# Nanobody side chains against a Maribacter secreted protein

The target is a putative secreted protein (Por secretion system target) from Maribacter.

Target sequence: MKKIYLLLLIVVSYTVSSQEDKNSFNNSGSEIAEFKLYPNPVSNGLVYITTKNNNEKEVIIYDVFGEIVLTNRINNKNLDVSRLVSGVYVVTVIENEKSTSRKLVVK

Starting nanobody, numbered sequentially along the chain: EVQLVESGGGLVQPGGSLRLSCAASDYISGVVMTGWYRQAPGKGREFVAAIFDDGFTLYADSVKGRFTISRDNSKNTVYLQMNSLRAEDTAVYYCAALIHGYYLKYYWGQGTQVTVSS

This is the structural model for those sequences.
């Protein structure tokens, strides 16, 4: 049942602000070369993910509880996040056994 | 294995203040977010506040303006300053860290009790 996602989203209330994210979370775990995720914040439900190699990507989106709220496998740069309510999320992208995580702000 | 240890809980009167600490047992590379959560008796765990590795902070509406999350990277510690405490803030407070890797990994602390009572 999908009710757990709704309950988790209701519990999380926060202010969303525009920020330019120039850091790869300032950590040693970013392995995907030339990783970009934009726009961030996103307001129209469409996020672009590009990498140096632009191969098939597995995308996992977590809420602030660490619960998975969206998974997708994309062959192009287009990621549809229109089902996500306004909030702050963590996106993990896996490409060729490398992974990168980024904060995603959904307006 | 990294362990998170909360401290700073206790008994406090309404209107009082406490500062919670969440210390990691060792340096953690790849921390995406550190958050504070709470669970009152008979209720589900609820989000309180988070700080991301870029310094962005996020608060639940119920605590905004009263609680402040901060980080001291030299001590591998995240703090929650809780001011103007109310009876409804009574809960076990947990910290948790989301850690980047092939998949996001989530570590929870053991919790510290906060009791707001006359």
């Amino acid at each position: 049942m999908k009710k757990i996602y709704l309950l988790l989203l209701i519990v999380v209330s926060y202010t969303v602000s525009s920020q330019e994210d120039k850091n790869s979370f300032n950590n040693s775990g970013s392995e995907i070369a030339e990783f970009k995720l934009y726009p961030n914040p996103v307001s129209n439900g469409l996020v672009y993910i590009t990498t140096k190699n632009n191969n098939e990507k597995e995308v996992i989106i977590y809420d602030v509880f660490g619960e998975i709220v969206l998974t997708n496998r994309i062959n192009n740069k287009n990621l549809d996040v229109s089902r996500l309510v306004s909030g702050v999320y963590v996106v993990t992208v896996i490409e060729n056994e490398k992974s990168t995580s980024r904060k995603l702000v959904v307006k | 294995e990294v362990q998170l240890v909360e401290s700073g809980g206790g008994l406090v009167q309404p209107g009082g203040s406490l500062r919670l600490s969440c210390a990691a047992s060792d340096y953690i590379s790849g921390v995406v977010m550190t958050g504070w959560y709470r669970q009152a008796p008979g209720k589900g765990r609820e989000f309180v506040a988070a700080i991301f590795d870029d310094g962005f902070t996020l608060y639940a509406d119920s605590v905004k303006g009263r609680f402040t999350i901060s980080r001291d990277n030299s001590k591998n510690t995240v703090y929650l300053q809780m001011n103007s405490l109310r009876a409804e803030d009574t809960a076990v407070y947990y910290c948790a860290a989301l850690i980047h890797g092939y998949y996001l990994k989530y570590y929870w602390g053991q919790g510290t009790q906060v009791t707001v009572s006359s």

Every structure and binding outcome here is computed rather than measured.

## CDR2 and CDR3

Problem: What happens when the binder takes Phe52Met in CDR2 and Leu104Phe in CDR3?

Solution: Predicted affinity is far lower, so the starting design remains the parent, the best so far. There, Phe52 rests against target Val88 and Lys103, and Leu104 against target Tyr62 and Val90. The variant cannot be placed reliably, and neither swap can be blamed alone.

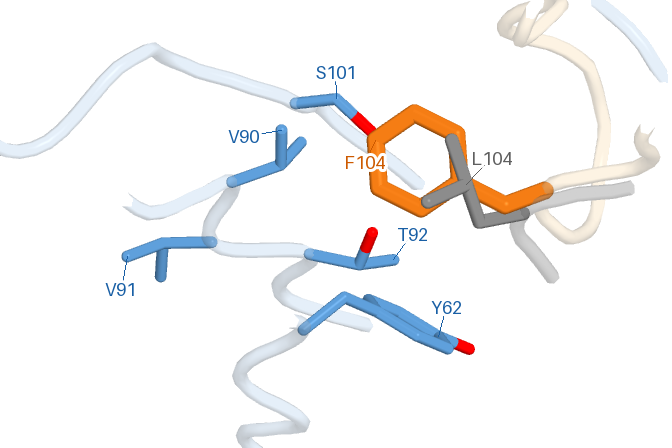
Leu104Phe near target Tyr62 and Val90, with the old side chain gray, the new one orange and target residues blue. Each close-up shows one of several predicted models, with close polar atoms joined by dashes; the text goes by what most predictions agree on, which may be fewer bonds.

Problem: How does Phe56Leu in CDR2 fare?

Solution: The modelled interaction gets weaker. Phe56 lies against target Val88 and Lys103, whereas leucine only grazes the lysine. Both are hydrophobic, so the ring's reach and broad face probably matter.

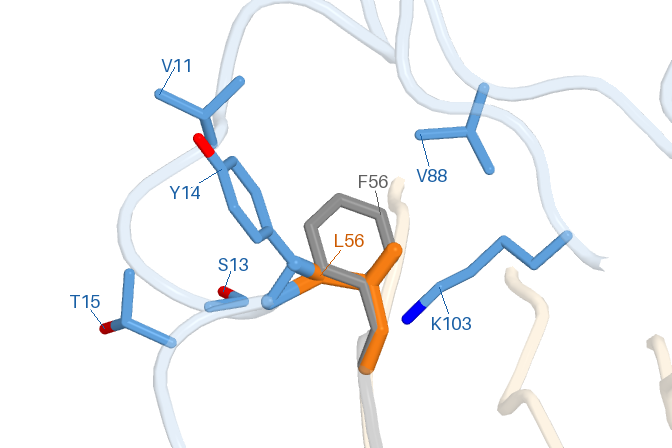
Phe56Leu near target Val88 and Lys103, with the parent overlaid on the new pose.

Problem: What does Tyr103Phe do in CDR3?

Solution: Predicted affinity is about the same, and the parent stays. Tyrosine contacts target Ile60 and Ile94, while phenylalanine keeps only Ile60. The hydroxyl appears dispensable.

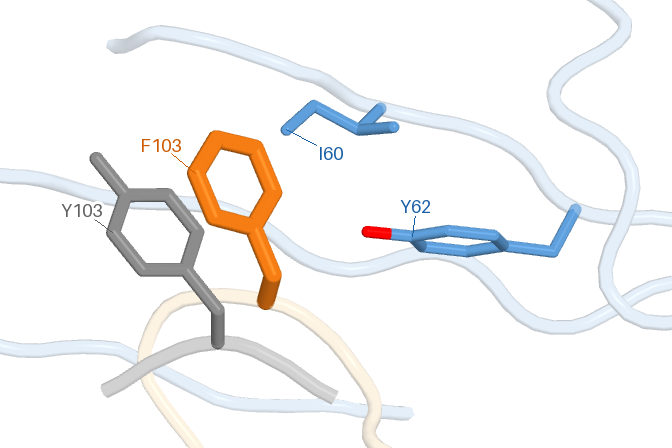
Tyr103Phe beside target Ile60 and Tyr62.

Problem: What about Gly101Arg, also in CDR3?

Solution: Predicted affinity is higher, and this becomes the parent. Glycine's backbone hydrogen bond to target Ser99 gives way to a faint contact as the binder shifts. Binder His100 gains a hydrogen bond to that serine and loses one to the target's Ser101 backbone, while binder Tyr102 settles against target Lys98 and Ser99. The benefit may come through these neighbours.

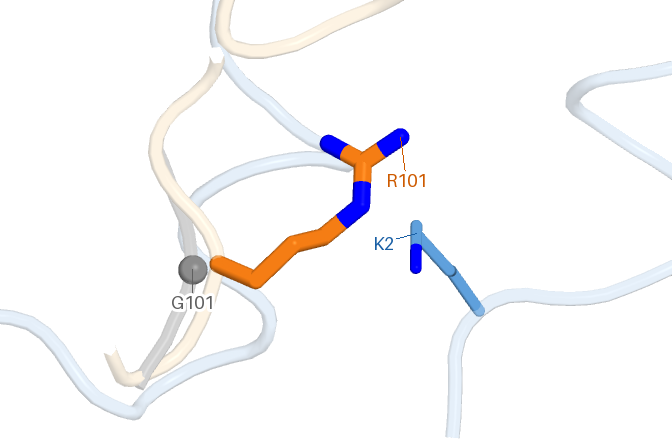
Gly101Arg with target Lys2.

## Across the three loops

Problem: With Arg101 in place, what comes of pairing Gly30Gln in CDR1 with Phe56Asn?

Solution: The modelled interaction gets much weaker. Gln30 brushes target Glu31, where glycine had no lasting contact. Asn56 gives up target Val88 and hardly reaches Lys103, and binder Met33 and Tyr102 also lose packing. Removing the ring is a plausible cause, though this step does not isolate it.

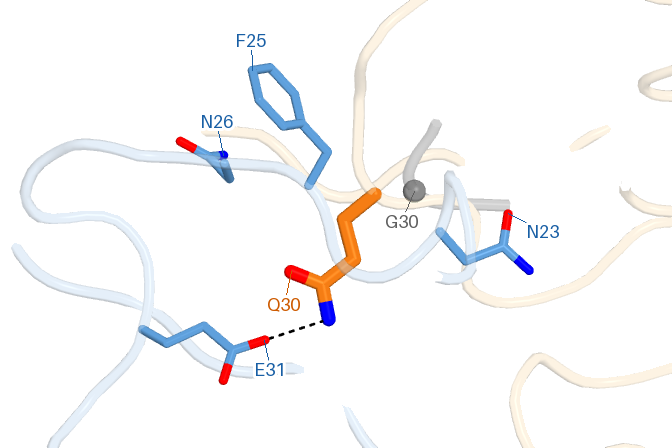
Gly30Gln near target Asn26 and Glu31.

Problem: How does Leu104Gln compare with the parent?

Solution: Its predicted affinity is lower. Glutamine keeps target Tyr62 but leaves Val90, and binder His100 loses its hold on target Ser99 and Thr100. A long polar side chain may sit poorly on this largely nonpolar patch and disturb the loop.

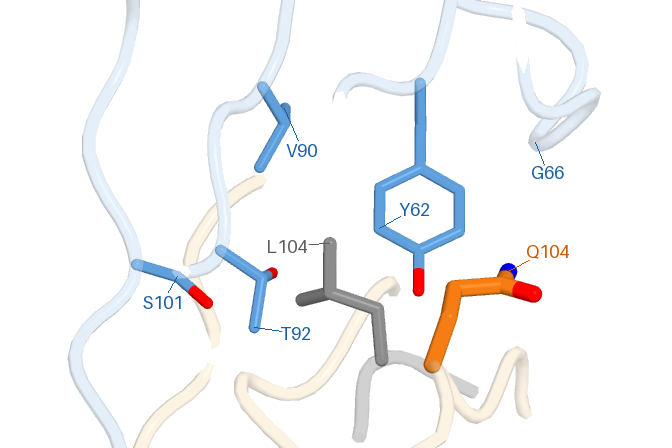
Leu104Gln among target Tyr62, Val90 and Thr92.

Problem: What is the effect of Met33Phe in CDR1?

Solution: The modelled interaction weakens. The ring keeps methionine's contact with target Val64 and adds Val90. However, binder Leu104 loses that same Val90, and binder Tyr102 leaves target Lys98 and Ser99. In this parent, the extra bulk seems to come at the expense of CDR3.

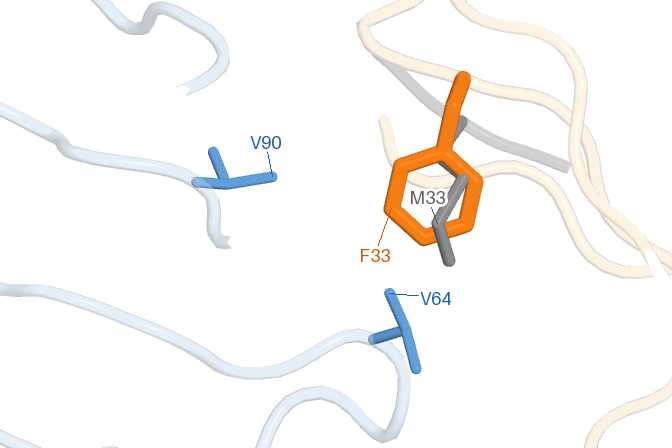
Met33Phe beside target Val64 and Val90.

Problem: Does Tyr27Trp in CDR1 change the prediction?

Solution: Predicted affinity holds roughly level, and the swap is left behind. Neither ring touches the target consistently, which may explain the tolerance.

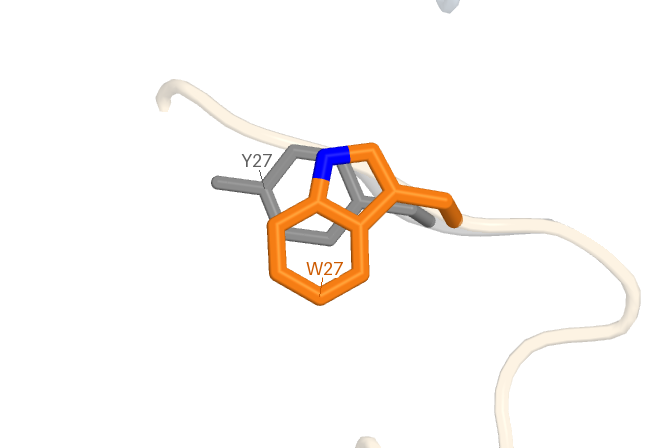
Tyr27Trp, with no target residue close enough to draw.

Problem: What follows from combining Phe52Met and Arg101Lys?

Solution: Predicted affinity is much lower. Met52 still meets target Val88 and Lys103, and position 101 trades a glancing contact with target Ser99 for one with Asn26. Binder Tyr102 comes away from target Lys98 and Ser99. These modest changes don't explain so large a drop, or say which swap causes it.

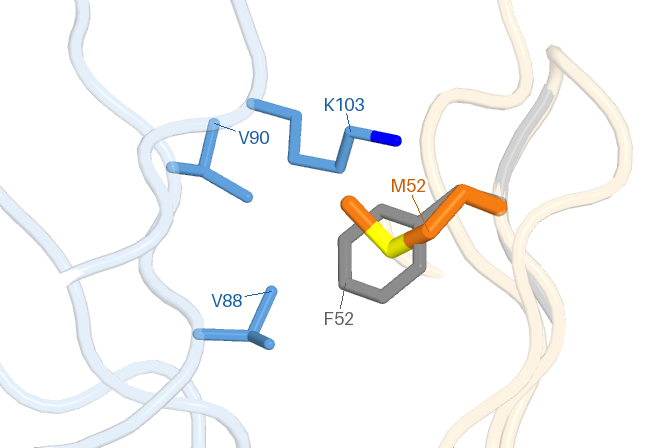
Phe52Met near target Val88, Val90 and Lys103.

Problem: How do Asp26Ile in CDR1 and Phe52Gln fare together?

Solution: The modelled interaction gets far weaker, with no dependable pose to inspect. Asp26 has no steady partner in the parent, so suspicion falls on putting a polar amide where Phe52 covers target Val88 and Lys103.

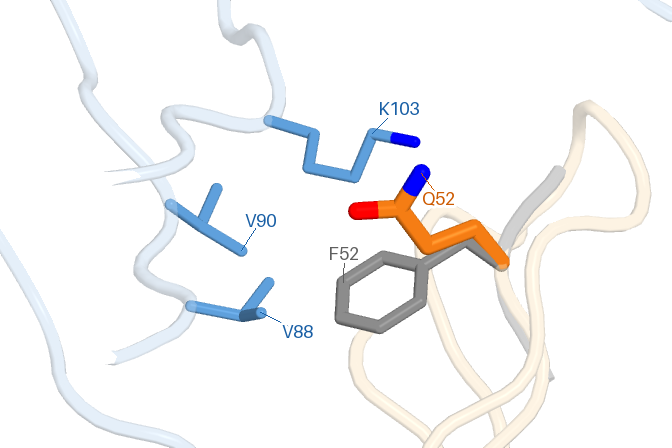
Phe52Gln laid onto the parent's pose, near target Val88, Val90 and Lys103.

## CDR1 and the middle of CDR3

Problem: What do Asp26Leu and Gly30Gln do as a pair?

Solution: Predicted affinity is essentially unchanged, so the parent stays. Previously without stable contacts, the two positions now skim target Ser13 and Glu31, respectively, while binder Tyr102 loses target Lys98. This tolerance suggests that the earlier pairs involving 26 and 30 suffered mainly from their CDR2 swaps.

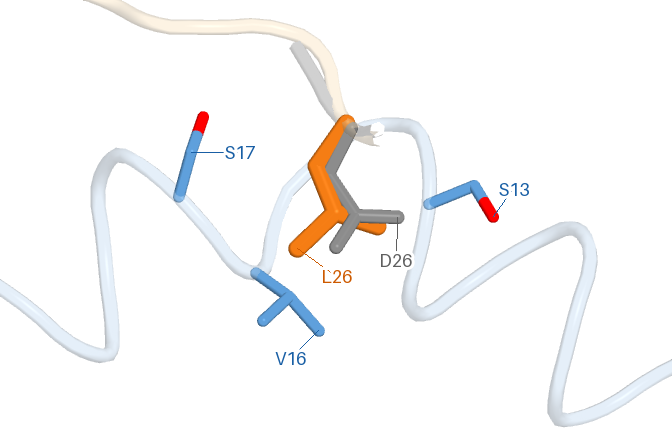
Asp26Leu near target Ser13, Val16 and Ser17.

Problem: Where does Arg101Trp land?

Solution: Predicted affinity is lower. Both residues only brush target Ser99, but the pose moves and binder Tyr102 loses target Lys98. As with Gly101Arg, this position may act by influencing how the loop sits.

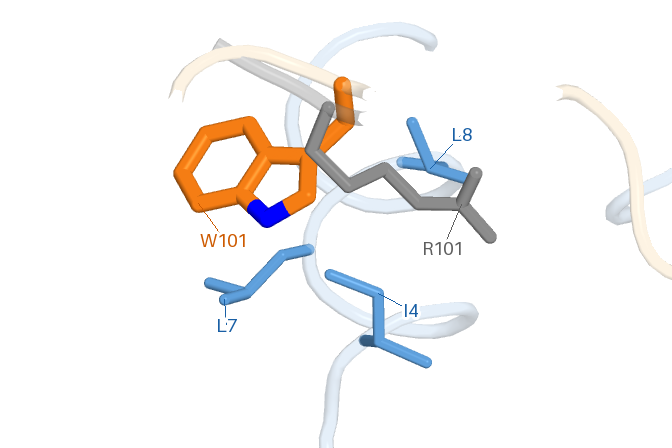
Arg101Trp near target Ile4, Leu7 and Leu8.

Problem: And Ser29Met in CDR1?

Solution: The modelled interaction is about as strong as before, and serine stays. The binder shifts, but neither side chain finds a lasting partner on the target.

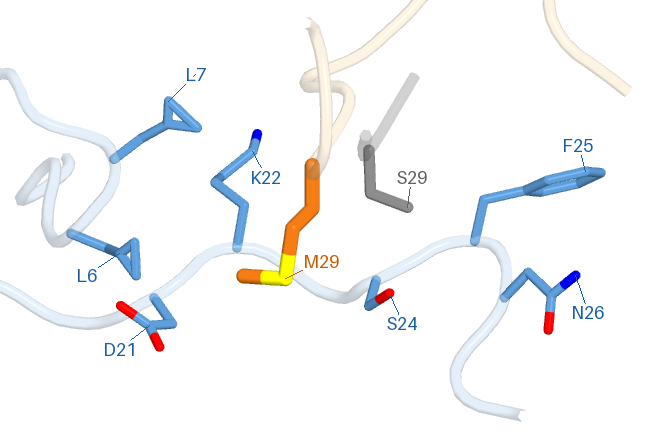
Ser29Met with target residues including Leu6, Leu7 and Phe25.

## The target's strands and Val64 loop

Problem: What happens when Met33Phe comes with Tyr106Met in CDR3?

Solution: The modelled interaction gets far stronger, and both swaps join Arg101 in the parent. Phe33 again spans target Val64 and Val90. Met106 keeps tyrosine's packing against target Phe65 and Gly66 but lacks its hydrogen bond to the Val64 backbone. Binder Leu104 gains a backbone hydrogen bond to target Tyr62, although binder His100 and Tyr102 shed some packing.

Met33Phe alone lowered predicted affinity in the same parent, so Tyr106Met makes the difference when Phe33 is present. Perhaps flexible methionine lets CDR3 settle around the new ring. Tyr106Met by itself is untested.

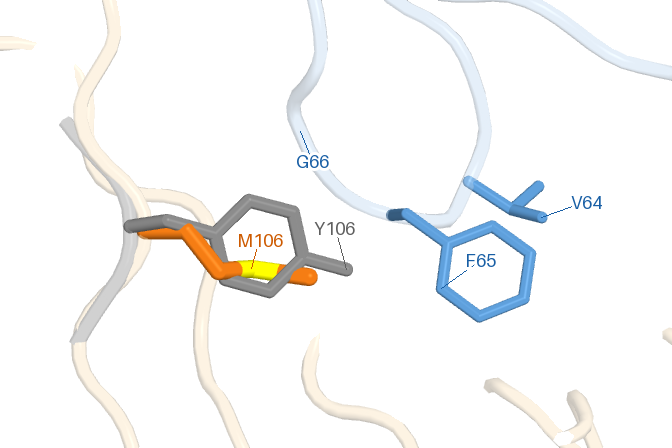
Tyr106Met beside target Val64, Phe65 and Gly66.

Problem: How does this parent respond to Phe56Trp?

Solution: Predicted affinity stays about level, and Phe56 is retained. Tryptophan covers the same target residues, Val88 and Lys103, supporting the idea that this spot favors an aromatic face.

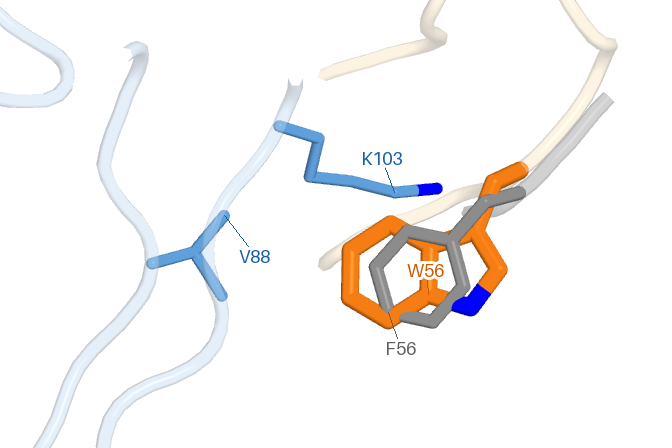
Phe56Trp beside target Val88 and Lys103.

Problem: What results from Val32Leu in CDR1 plus Phe56Asn?

Solution: Predicted affinity is far lower. Position 32 moves from target Val90 to Ser101, and Asn56 retains only a light touch on target Lys103. Binder Asp54 loses its salt bridge to that lysine, Phe52 leaves target Val88, and His100 loses its hydrogen bond to target Ser99. The CDR2 patch appears to loosen, though each swap's share is unknown.

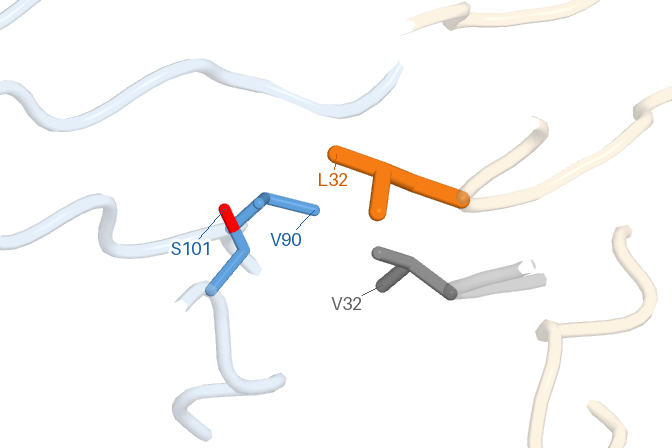
Val32Leu near target Val90 and Ser101.

Problem: What does His100Asn do in CDR3?

Solution: The modelled interaction keeps roughly its strength, and histidine stays. His100 hydrogen-bonds to target Ser99 and Ser101 and lies against Thr100, while asparagine merely grazes Ser99. Binder Tyr102 also loses target Glu97. The contacts don't explain why this costs so little.

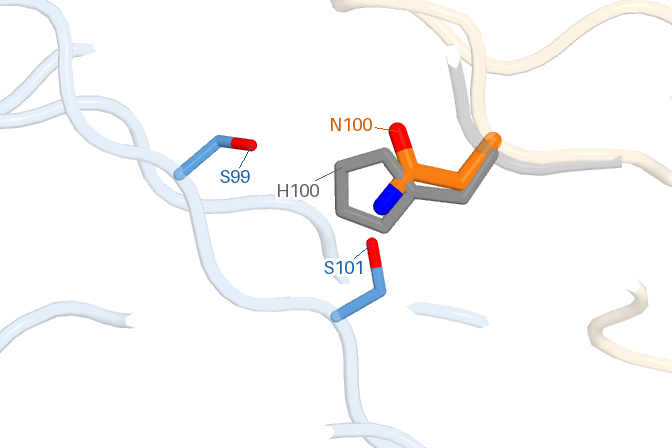
His100Asn beside target Ser99 and Ser101.

Problem: How does Phe52Gly fare?

Solution: The modelled interaction becomes much weaker. Glycine has no side chain to lay against target Val88 and Lys103, and the binder adopts a different pose. This single swap suggests that the ring anchors CDR2, though added backbone flexibility may contribute.

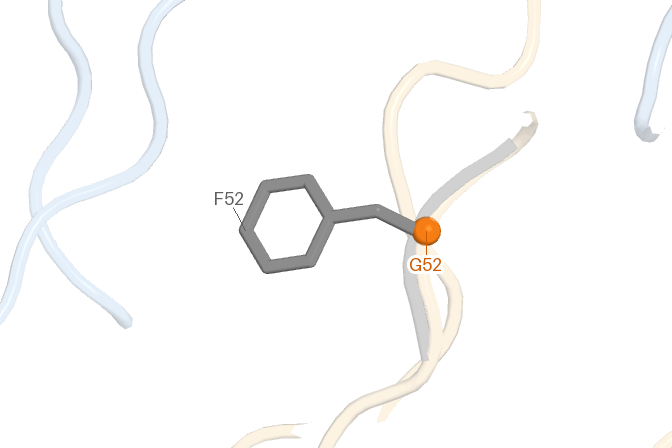
Phe52Gly, with no target residue near enough to show.

Problem: What comes of Leu104Ala?

Solution: Predicted affinity is higher, and the swap is kept. Alanine gives up target Val90 but preserves the packing and backbone hydrogen bond with target Tyr62. Binder His100 regains packing against target Ser101, and Tyr102 against target Ser99. Glutamine also lost Val90, in an earlier parent, so that contact alone cannot account for both results. A small nonpolar residue may let the loop sit more comfortably.

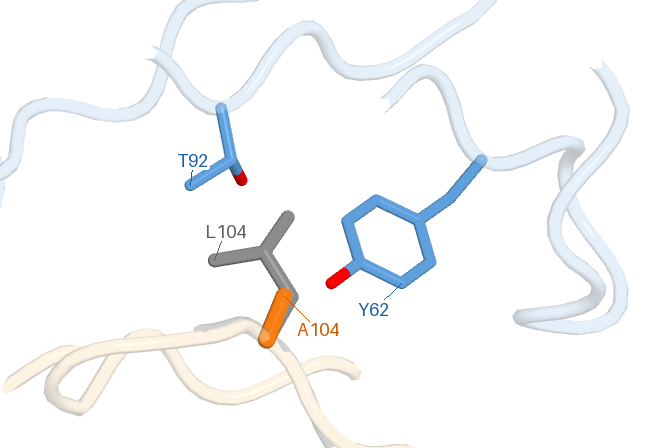
Leu104Ala beside target Tyr62 and Thr92.

## The whole interface

The best design of the series carries Met33Phe, Gly101Arg, Leu104Ala and Tyr106Met. Its predicted affinity is far higher than the starting design's, and its interface is modelled with confidence.

Final sequence: EVQLVESGGGLVQPGGSLRLSCAASDYISGVVFTGWYRQAPGKGREFVAAIFDDGFTLYADSVKGRFTISRDNSKNTVYLQMNSLRAEDTAVYYCAALIHRYYAKMYWGQGTQVTVSS

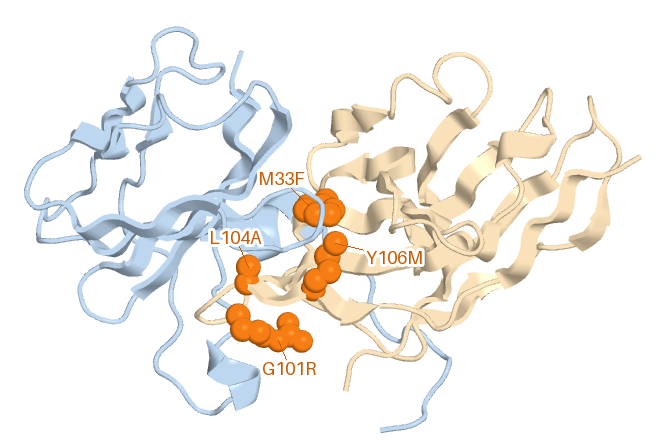
The final complex, with the target pale blue, the binder pale orange and side chains that differ from the start as orange spheres.

What does this target want from a binder? At target Val88 and Lys103, the predictions favor aromatic rings from CDR2: phenylalanine at 52, and phenylalanine or tryptophan at 56. Rings can cover both valine and lysine's hydrocarbon stem, leaving the charged tip for binder Asp54. Every variant that removes either ring has lower predicted affinity.

Around target Val64, Phe65 and Val90, they favor hydrophobic packing, with binder Phe33 accompanied by Met106. Binder Val32, Leu98 and framework residues Tyr37 and Phe47 also line this surface, though none is tested alone.

In CDR3, they favor arginine over glycine or tryptophan at 101, and a small alanine at 104 against target Tyr62. Binder positions 26, 27, 29, 30, 100 and 103 each tolerate a swap without benefit. The choices to avoid, by these predictions, are nonaromatic residues at 52 or 56, glutamine at 104, and Phe33 while Tyr106 remains.